# Mutating an antibody Fv against a bacterial Dabb family protein

The target, a bacterial Dabb family protein: MIHHIVLFRLKERSPFLIEKMVDRLKTLEGKIELIRSFEVGFDQVKGDRSYDIALTAKFNTFGDLRAYQDHPAHVEVAERISKGCDSVVVVDYEIKSEQEILDCR

The starting Fv: VH: QVQLVQSGAEVKKPGSSVKVSCKASGYTFTAANFNWVRQAPGQGLEWMGRVFPSDGDTDYAEKFKKRVTITADKSTSTAYMELSSLRSEDTAVYYCARLVNWEGTRSYWGQGTLVTVSS VL: EIVLTQSPDFQSVTPKEKVTITCSANSAVTEIYWYQQKPDQSPKLWVHGNSFLASGVPSRFSGSGSGTDFTLTINSLEAEDAATYYCHHGLGSPLTFGGGTKVEIK

Predicted starting complex, target first:
Amino acid sequence: MIHHIVLFRLKERSPFLIEKMVDRLKTLEGKIELIRSFEVGFDQVKGDRSYDIALTAKFNTFGDLRAYQDHPAHVEVAERISKGCDSVVVVDYEIKSEQEILDCR
Amino acid sequence: QVQLVQSGAEVKKPGSSVKVSCKASGYTFTAANFNWVRQAPGQGLEWMGRVFPSDGDTDYAEKFKKRVTITADKSTSTAYMELSSLRSEDTAVYYCARLVNWEGTRSYWGQGTLVTVSS
Amino acid sequence: EIVLTQSPDFQSVTPKEKVTITCSANSAVTEIYWYQQKPDQSPKLWVHGNSFLASGVPSRFSGSGSGTDFTLTINSLEAEDAATYYCHHGLGSPLTFGGGTKVEIK
């Protein structure tokens, strides 16, 4: 299981623009069958180190993550989001599935 | 498989306009965006602008903003770039492209369209 | 607007020797991309996400850097690597390319 975490920082950090981008990102869940779990939220602390939006998603394999990233729906949304951002950062890592965790007990 | 096929080469006079087409296949047209990039002979790549086919929104480089119009036609899966008030320095190969961004791993480019502006 | 300055503009390099191409941004950028273009061809994505090789790119290529300074390296130049290389910034607006670095076999 692959955990995909993305943080977005907007050029213009207005609540309206943040909400609009969150809504655009949420459209991906219904369009791409490879997604095992999906959550999008906006930052509510607003510290000096805060980004504005977080996306978390899970995939069965790194191959599925790659197919998700190259999916036409993702490509359209990603380019539109990137127009409004001045920074986007990512971390990707493997996690044990729920069944694998239970088996270790 | 994504394929971008552009209209053929054109010879234009100064002061006229040119409209280059880019037909997409192997991809739903509205699911990806079109960028236009030109390259003058012996020169580098220059981004001109883009269109978001889903709603027709556009984004232009300042240098071209007053002379370029980029459009998309969903019914024909075709994007267009029109450049007006042509000058000799607009002689270039014009590419349509799907460029990469923060998560992208693939790009797709048309074959290029040579536009020659001469008197 | 992000301005990308590539150096050098041109290199003529003996086969099997190392090629180093730099790309400097006028302000910090998260990611840059590298394109390879051969004469009379469309550009091809070569490196994405600063350091990840595009599909089919030989392992003798590597990308590195962060902030304002990025490098494309060819550890042992092959004849088929003769091309022009462009760095590209794909975040925000406008999108920009570096001026290019032409690499030739000496």

The site is a helical stretch of the target, from R66 to K83, plus neighbouring strands and loops. Heavy-chain CDR-H1 and CDR-H2 face target E76, E79, R80 and K83, while heavy-chain W102 sits against target V6, F8, A78, S82 and V88. Light-chain CDR-L3 lies along target S82 to V88.

All structures and binding changes here are computed, not measured. Numbering runs sequentially along each chain. Each variant is compared with the parent sequence, meaning the best design so far, and its mutations are dropped unless it replaces that parent.

## Heavy-chain S54T and D59T

Together, S54T and D59T render the binder far less potent in the prediction. In the parent, S54 hydrogen-bonds to target E76 and R80, and D59 rests against target K83. The variant has no reliable binding pose, so the loss cannot be traced to either threonine.

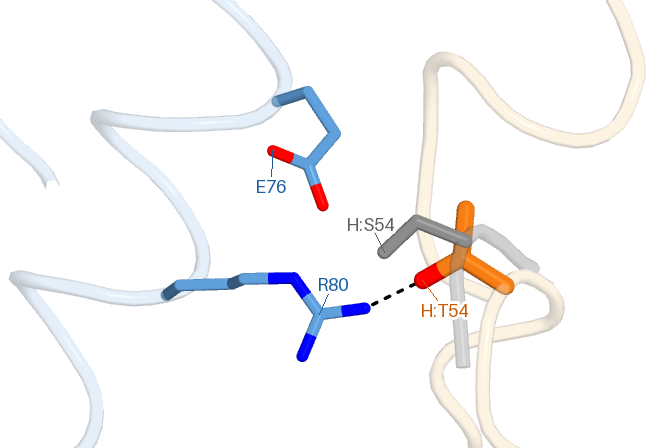
Heavy-chain S54T near target E76 and R80, with the old side chain gray, the new one orange and target residues blue. Dashes in these pictures mark polar contacts in a single prediction; the description keeps to bonds found in a majority of the models.

## Heavy-chain D59G

D59G on its own is flagged for a large predicted affinity loss, and again the pose is uncertain. Glycine removes both the side chain touching target K83 and a negative charge beside that lysine. Threonine also removes the charge, so an acid may matter here.

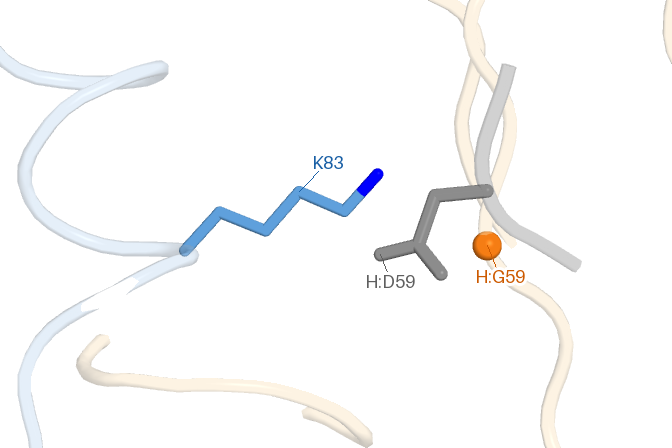
Heavy-chain D59G beside target K83.

## Heavy-chain N33D and T105L

If we introduce N33D and T105L, we can expect much looser binding. N33 hydrogen-bonds to target E79, and T105 to target D70 while touching R66. Aspartate would put one acid against another, and leucine has no hydroxyl to offer D70. Either could hurt, but no dependable pose emerges to tell us.

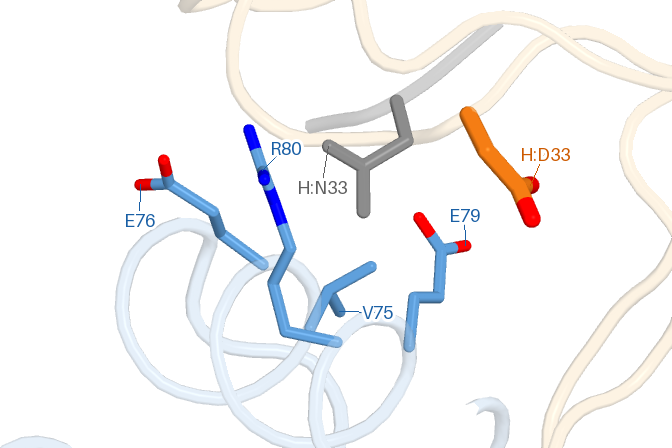
Heavy-chain N33D with target V75, E76, E79 and R80.

## Heavy-chain S54K and T105R

The S54K/T105R variant gains predicted affinity and becomes the parent sequence. R105 turns threonine's hydrogen bond to target D70 into a salt bridge and still touches target R66, despite their like charges. K54 gives up serine's hydrogen bonds and lies against target E76, close to target K31. Both put positive charge near a target acid, which may explain the gain, though their contributions are not separated.

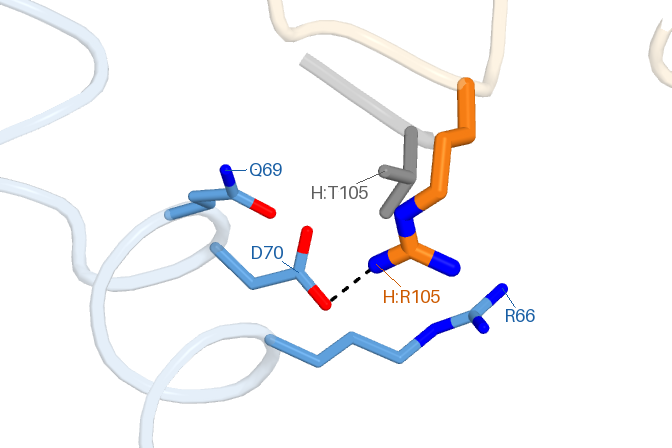
Heavy-chain T105R with target R66, Q69 and D70.

## Heavy-chain N33Y and light-chain G92N

Compared with the parent sequence, the binder carrying N33Y and G92N shows a predicted loss of affinity. Y33 still touches target E79 but no longer hydrogen-bonds to it. N92 leans on target K11 and loses glycine's backbone hydrogen bonds to target S82 and C85. Trading these bonds for simple contact plausibly costs more than new salt bridges from heavy-chain K54 and D59 return.

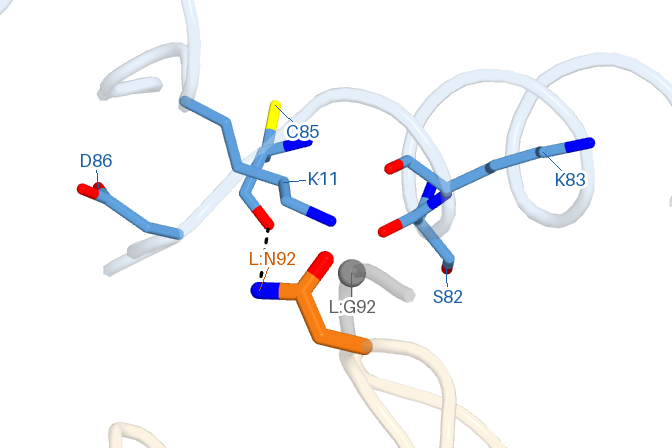
Light-chain G92N with target K11, S82, K83, C85 and D86.

## Heavy-chain K54S and light-chain F52N

Under K54S and F52N, computed affinity hardly moves, and the parent stays. Serine recovers its hydrogen bonds to target E76 and R80, while light-chain position 52 has no lasting target contact either way. This hints that T105R drove the earlier gain, although F52N prevents a clean comparison.

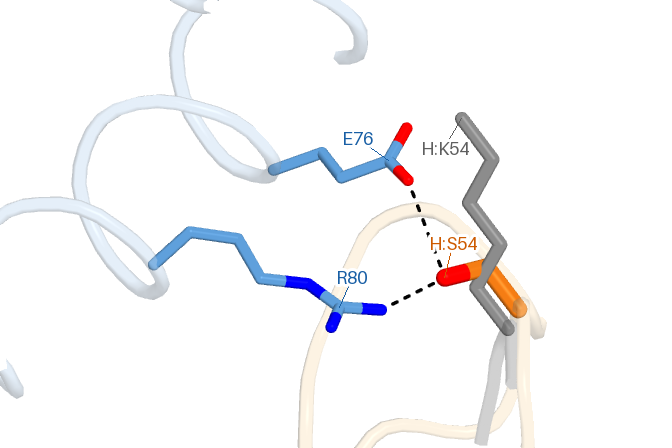
Heavy-chain K54S with target E76 and R80.

## Light-chain L91V

L91V renders the binder less potent in the model. Leucine spreads across target S82, C85, D86, S87 and V88, whereas valine reaches only C85. The shorter side chain seems to leave this surface poorly covered, and new hydrogen bonds from heavy-chain T58 and E103 do not make up for it.

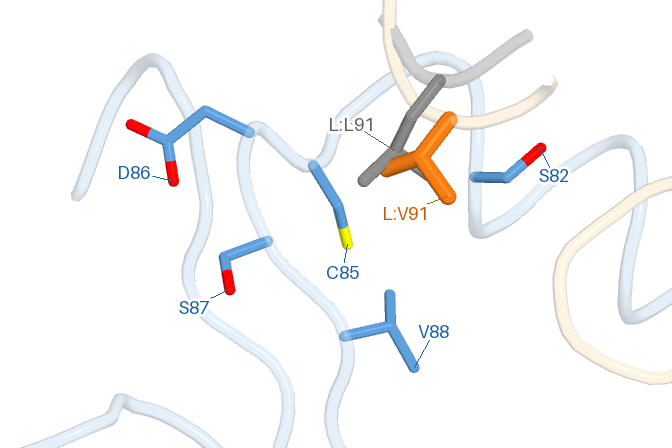
Light-chain L91V against target S82, C85, D86, S87 and V88.

## Light-chain L91T

The prediction flags L91T for an affinity loss. Threonine is shaped much like valine and likewise keeps only the target C85 contact. Since a polar and a nonpolar replacement both fall short, the likely issue is reach, or branching next to the backbone.

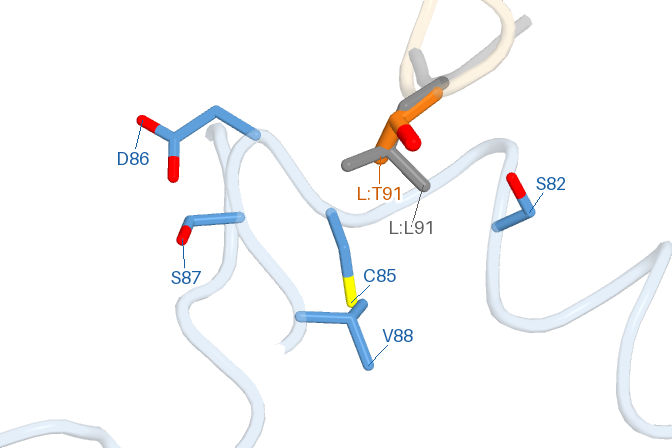
Light-chain L91T against target S82, C85, D86, S87 and V88.

## Light-chain L91I and G92K

Introduce L91I with G92K, and the model gives much looser binding, with no trustworthy pose. Isoleucine keeps leucine's size but branches like valine. Lysine adds bulk and positive charge near target K11 and K83, where glycine bonds to the target backbone. Either mutation could be responsible.

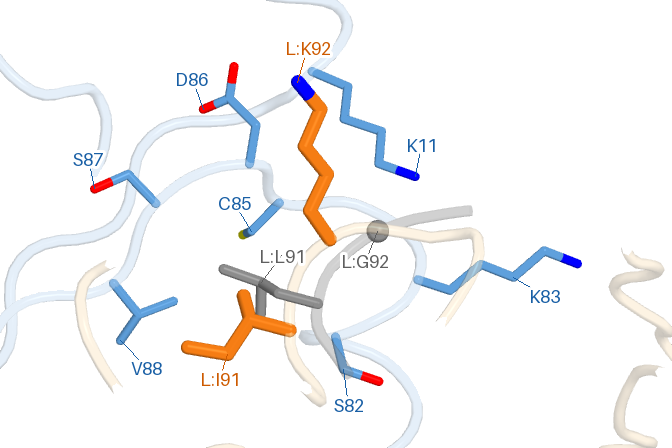
Light-chain L91I and G92K with target K11, S82, K83 and C85 through V88.

## Heavy-chain D57G

The D57G variant is predicted to lose affinity. In this parent, D57 forms salt bridges with target R80 and K83, while glycine makes no stable contact. Heavy-chain K54 picks up a bridge to target E76, but apparently that cannot replace an acid serving this basic patch.

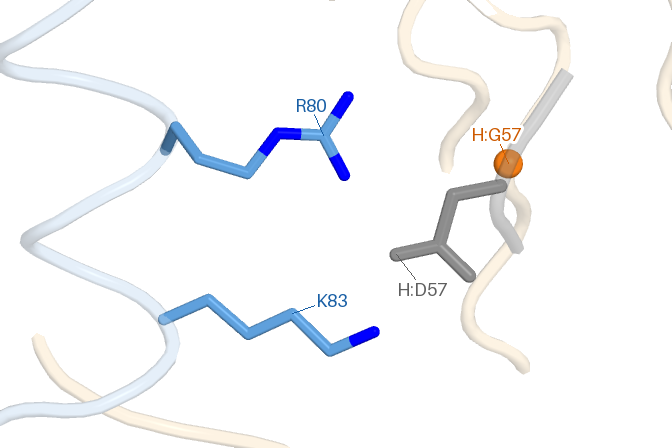
Heavy-chain D57G with target R80 and K83.

## Heavy-chain E103I and light-chain L91E

Relative to the parent sequence, E103I with L91E shows a large loss of predicted affinity and cannot be placed with confidence. Isoleucine cannot make E103's hydrogen bond to target H74, and glutamate puts an acid where leucine touches target D86 and V88. Both look chemically mismatched, but their effects are confounded.

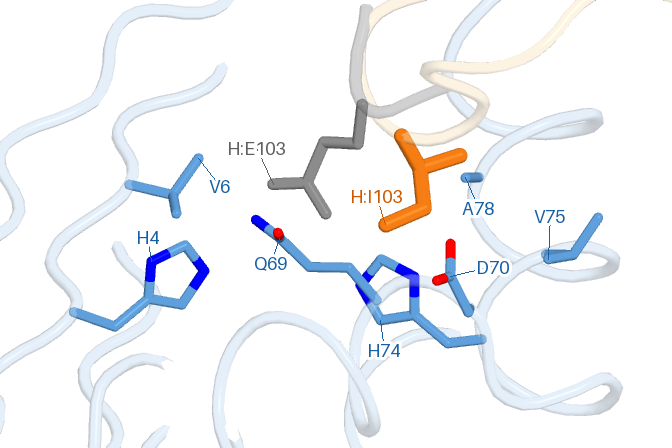
Heavy-chain E103I with target H4, V6, Q69, D70, H74, V75 and A78.

## Light-chain G92D

Under G92D, modelled affinity moves sharply downward, and no convincing pose remains. Glycine's backbone hydrogen bonds to target S82 and C85 require a close approach. A side chain probably crowds that approach, and aspartate may also repel target D86.

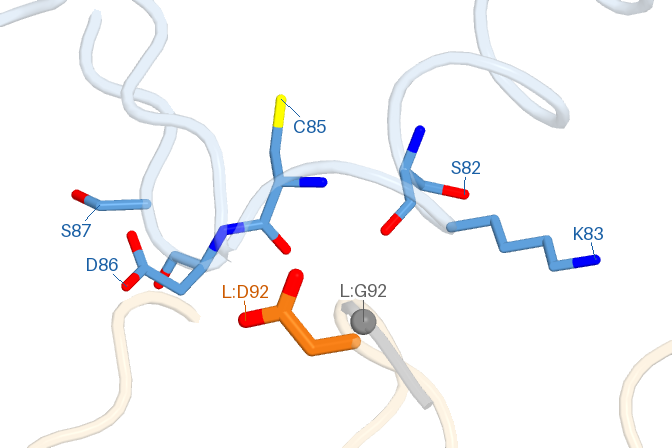
Light-chain G92D laid onto the earlier design's pose, with target S82, K83, C85, D86 and S87.

## Heavy-chain R105S and light-chain G92T

R105S with G92T leaves the binder less potent by prediction. S105 hydrogen-bonds to target D70 in place of the salt bridge. T92 touches target C85, D86 and S87 but loses glycine's backbone bonds, and light-chain S93 takes over the one to S82. Heavy-chain A31 also loses its hold on target P72 and E76, so the whole pose seems to shift, with neither mutation singled out.

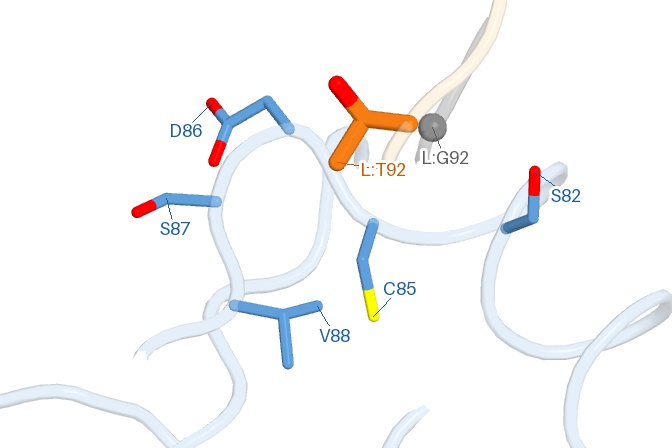
Light-chain G92T with target S82 and C85 through V88, the old binder laid onto the new pose.

## Heavy-chain F52L

F52L is flagged for a predicted affinity gain and joins the parent sequence. Phenylalanine touches target E79, R80 and K83, while leucine touches only R80. Heavy-chain K54 now forms a salt bridge with target E76 and no longer sits near target K31, although heavy-chain D57 loses its bridge to R80. Perhaps the smaller side chain lets the loop settle better against this charged helix.

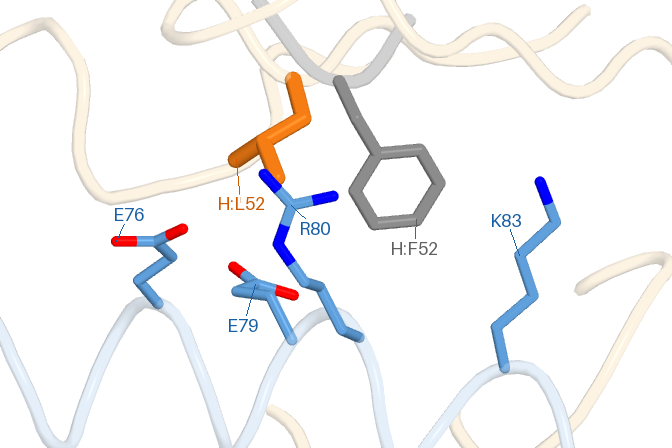
Heavy-chain F52L with target E76, E79, R80 and K83.

## Heavy-chain F34I and light-chain E31N

If we introduce F34I and E31N, the expected result is tighter binding, and both carry forward. Heavy-chain position 34 makes no steady contact before or after, and light-chain N31 only grazes target V88, where glutamate had no lasting contact. The contacts do not explain this gain. Altered loop support or one less acid near the target strand are possibilities.

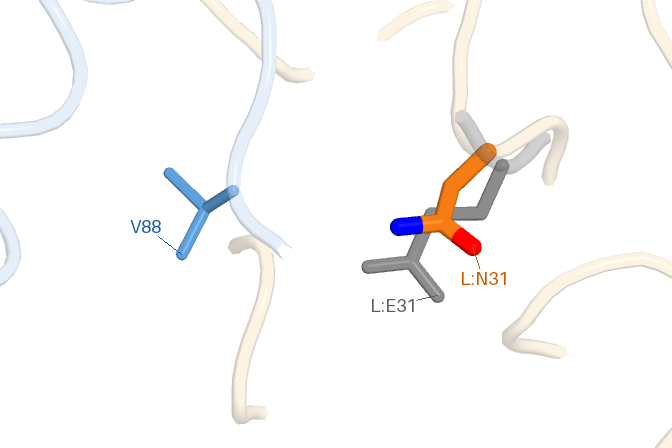
Light-chain E31N near target V88.

## Heavy-chain K54T and light-chain L91V

The K54T/L91V variant loses a great deal of predicted affinity. T54 swaps the salt bridge to target E76 for a hydrogen bond, V91 again touches only target C85, and heavy-chain E103 loses its bond to target H74. The drop exceeds that of L91V alone, so K54T may contribute, but the parent has also changed since then.

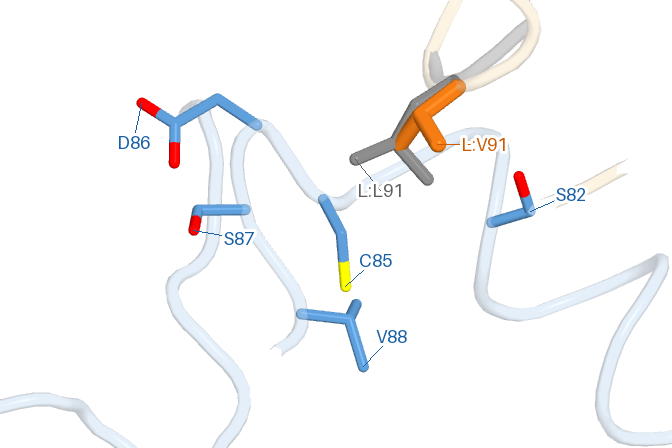
Light-chain L91V with target S82, C85, D86, S87 and V88.

## Heavy-chain A31Q

Against the parent sequence, the binder carrying A31Q shows lower computed affinity. Alanine touches target P72 and V75 and makes a backbone hydrogen bond to target E76. Glutamine touches P72 and E76 but loses both V75 and that bond. A small nonpolar group seems to suit this spot better.

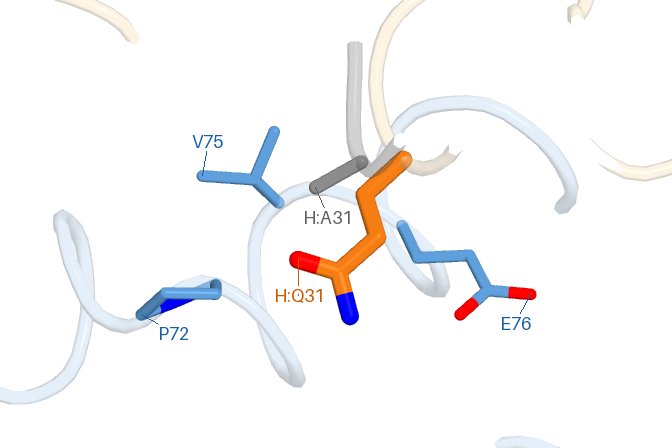
Heavy-chain A31Q with target P72, V75 and E76.

## Heavy-chain A31S and light-chain G92Q

Under A31S and G92Q, predicted affinity moves downward. S31 keeps the backbone bond to target E76 but, like glutamine, loses target V75. Q92 touches target D86 and gives up the backbone bond to target S82, while light-chain S93 loses its bond to target K11. Both changes echo earlier losses, so neither takes sole blame.

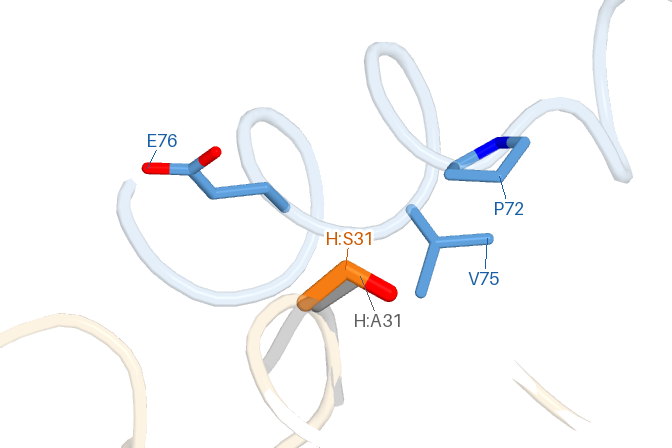
Heavy-chain A31S with target P72, V75 and E76.

## The resulting design and what this target wants

The best design overall: VH: QVQLVQSGAEVKKPGSSVKVSCKASGYTFTAANINWVRQAPGQGLEWMGRVLPKDGDTDYAEKFKKRVTITADKSTSTAYMELSSLRSEDTAVYYCARLVNWEGRRSYWGQGTLVTVSS VL: EIVLTQSPDFQSVTPKEKVTITCSANSAVTNIYWYQQKPDQSPKLWVHGNSFLASGVPSRFSGSGSGTDFTLTINSLEAEDAATYYCHHGLGSPLTFGGGTKVEIK

It carries heavy-chain F34I, F52L, S54K and T105R, plus light-chain E31N. It is predicted to bind far better than the start, with a confidently modelled interface.

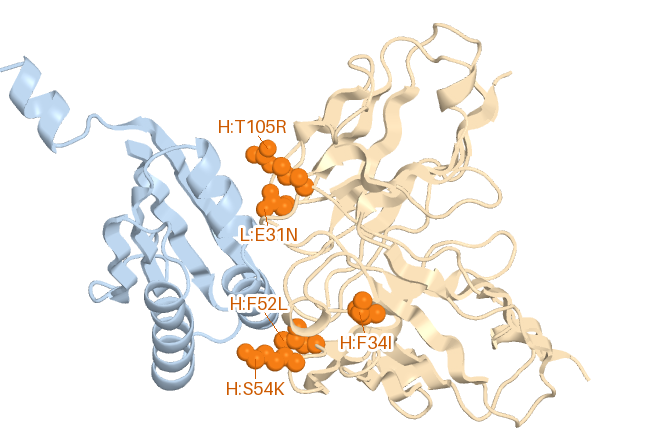
The final complex, with the target pale blue, the binder pale orange and side chains that differ from the start as orange spheres.

Along the target helix, the predictions favor matched charges. Heavy-chain D55 pairs with target R80, D57 and D59 with K83, and K54 with E76, though serine at 54 may serve about as well. Leucine is preferred to phenylalanine at heavy-chain 52. Arginine at heavy-chain 105 came with a gain, but its D70 salt bridge is absent from the final model, so its role is uncertain.

The nonpolar contacts come from heavy-chain A31 on target P72 and V75, light-chain L91 across the strand, and heavy-chain W102, never varied, against target F8, A78 and V88. Heavy-chain N33 and E103 supply hydrogen bonds to target E79 and H74, though neither was changed alone.

The predictions argue against removing the acids at heavy-chain 57 or 59, placing a larger polar residue at heavy-chain 31, or shortening light-chain L91. They also favor keeping glycine at light-chain 92, where its backbone can bond to target S82. Every variant with a side chain there fares worse, although only aspartate was tried alone.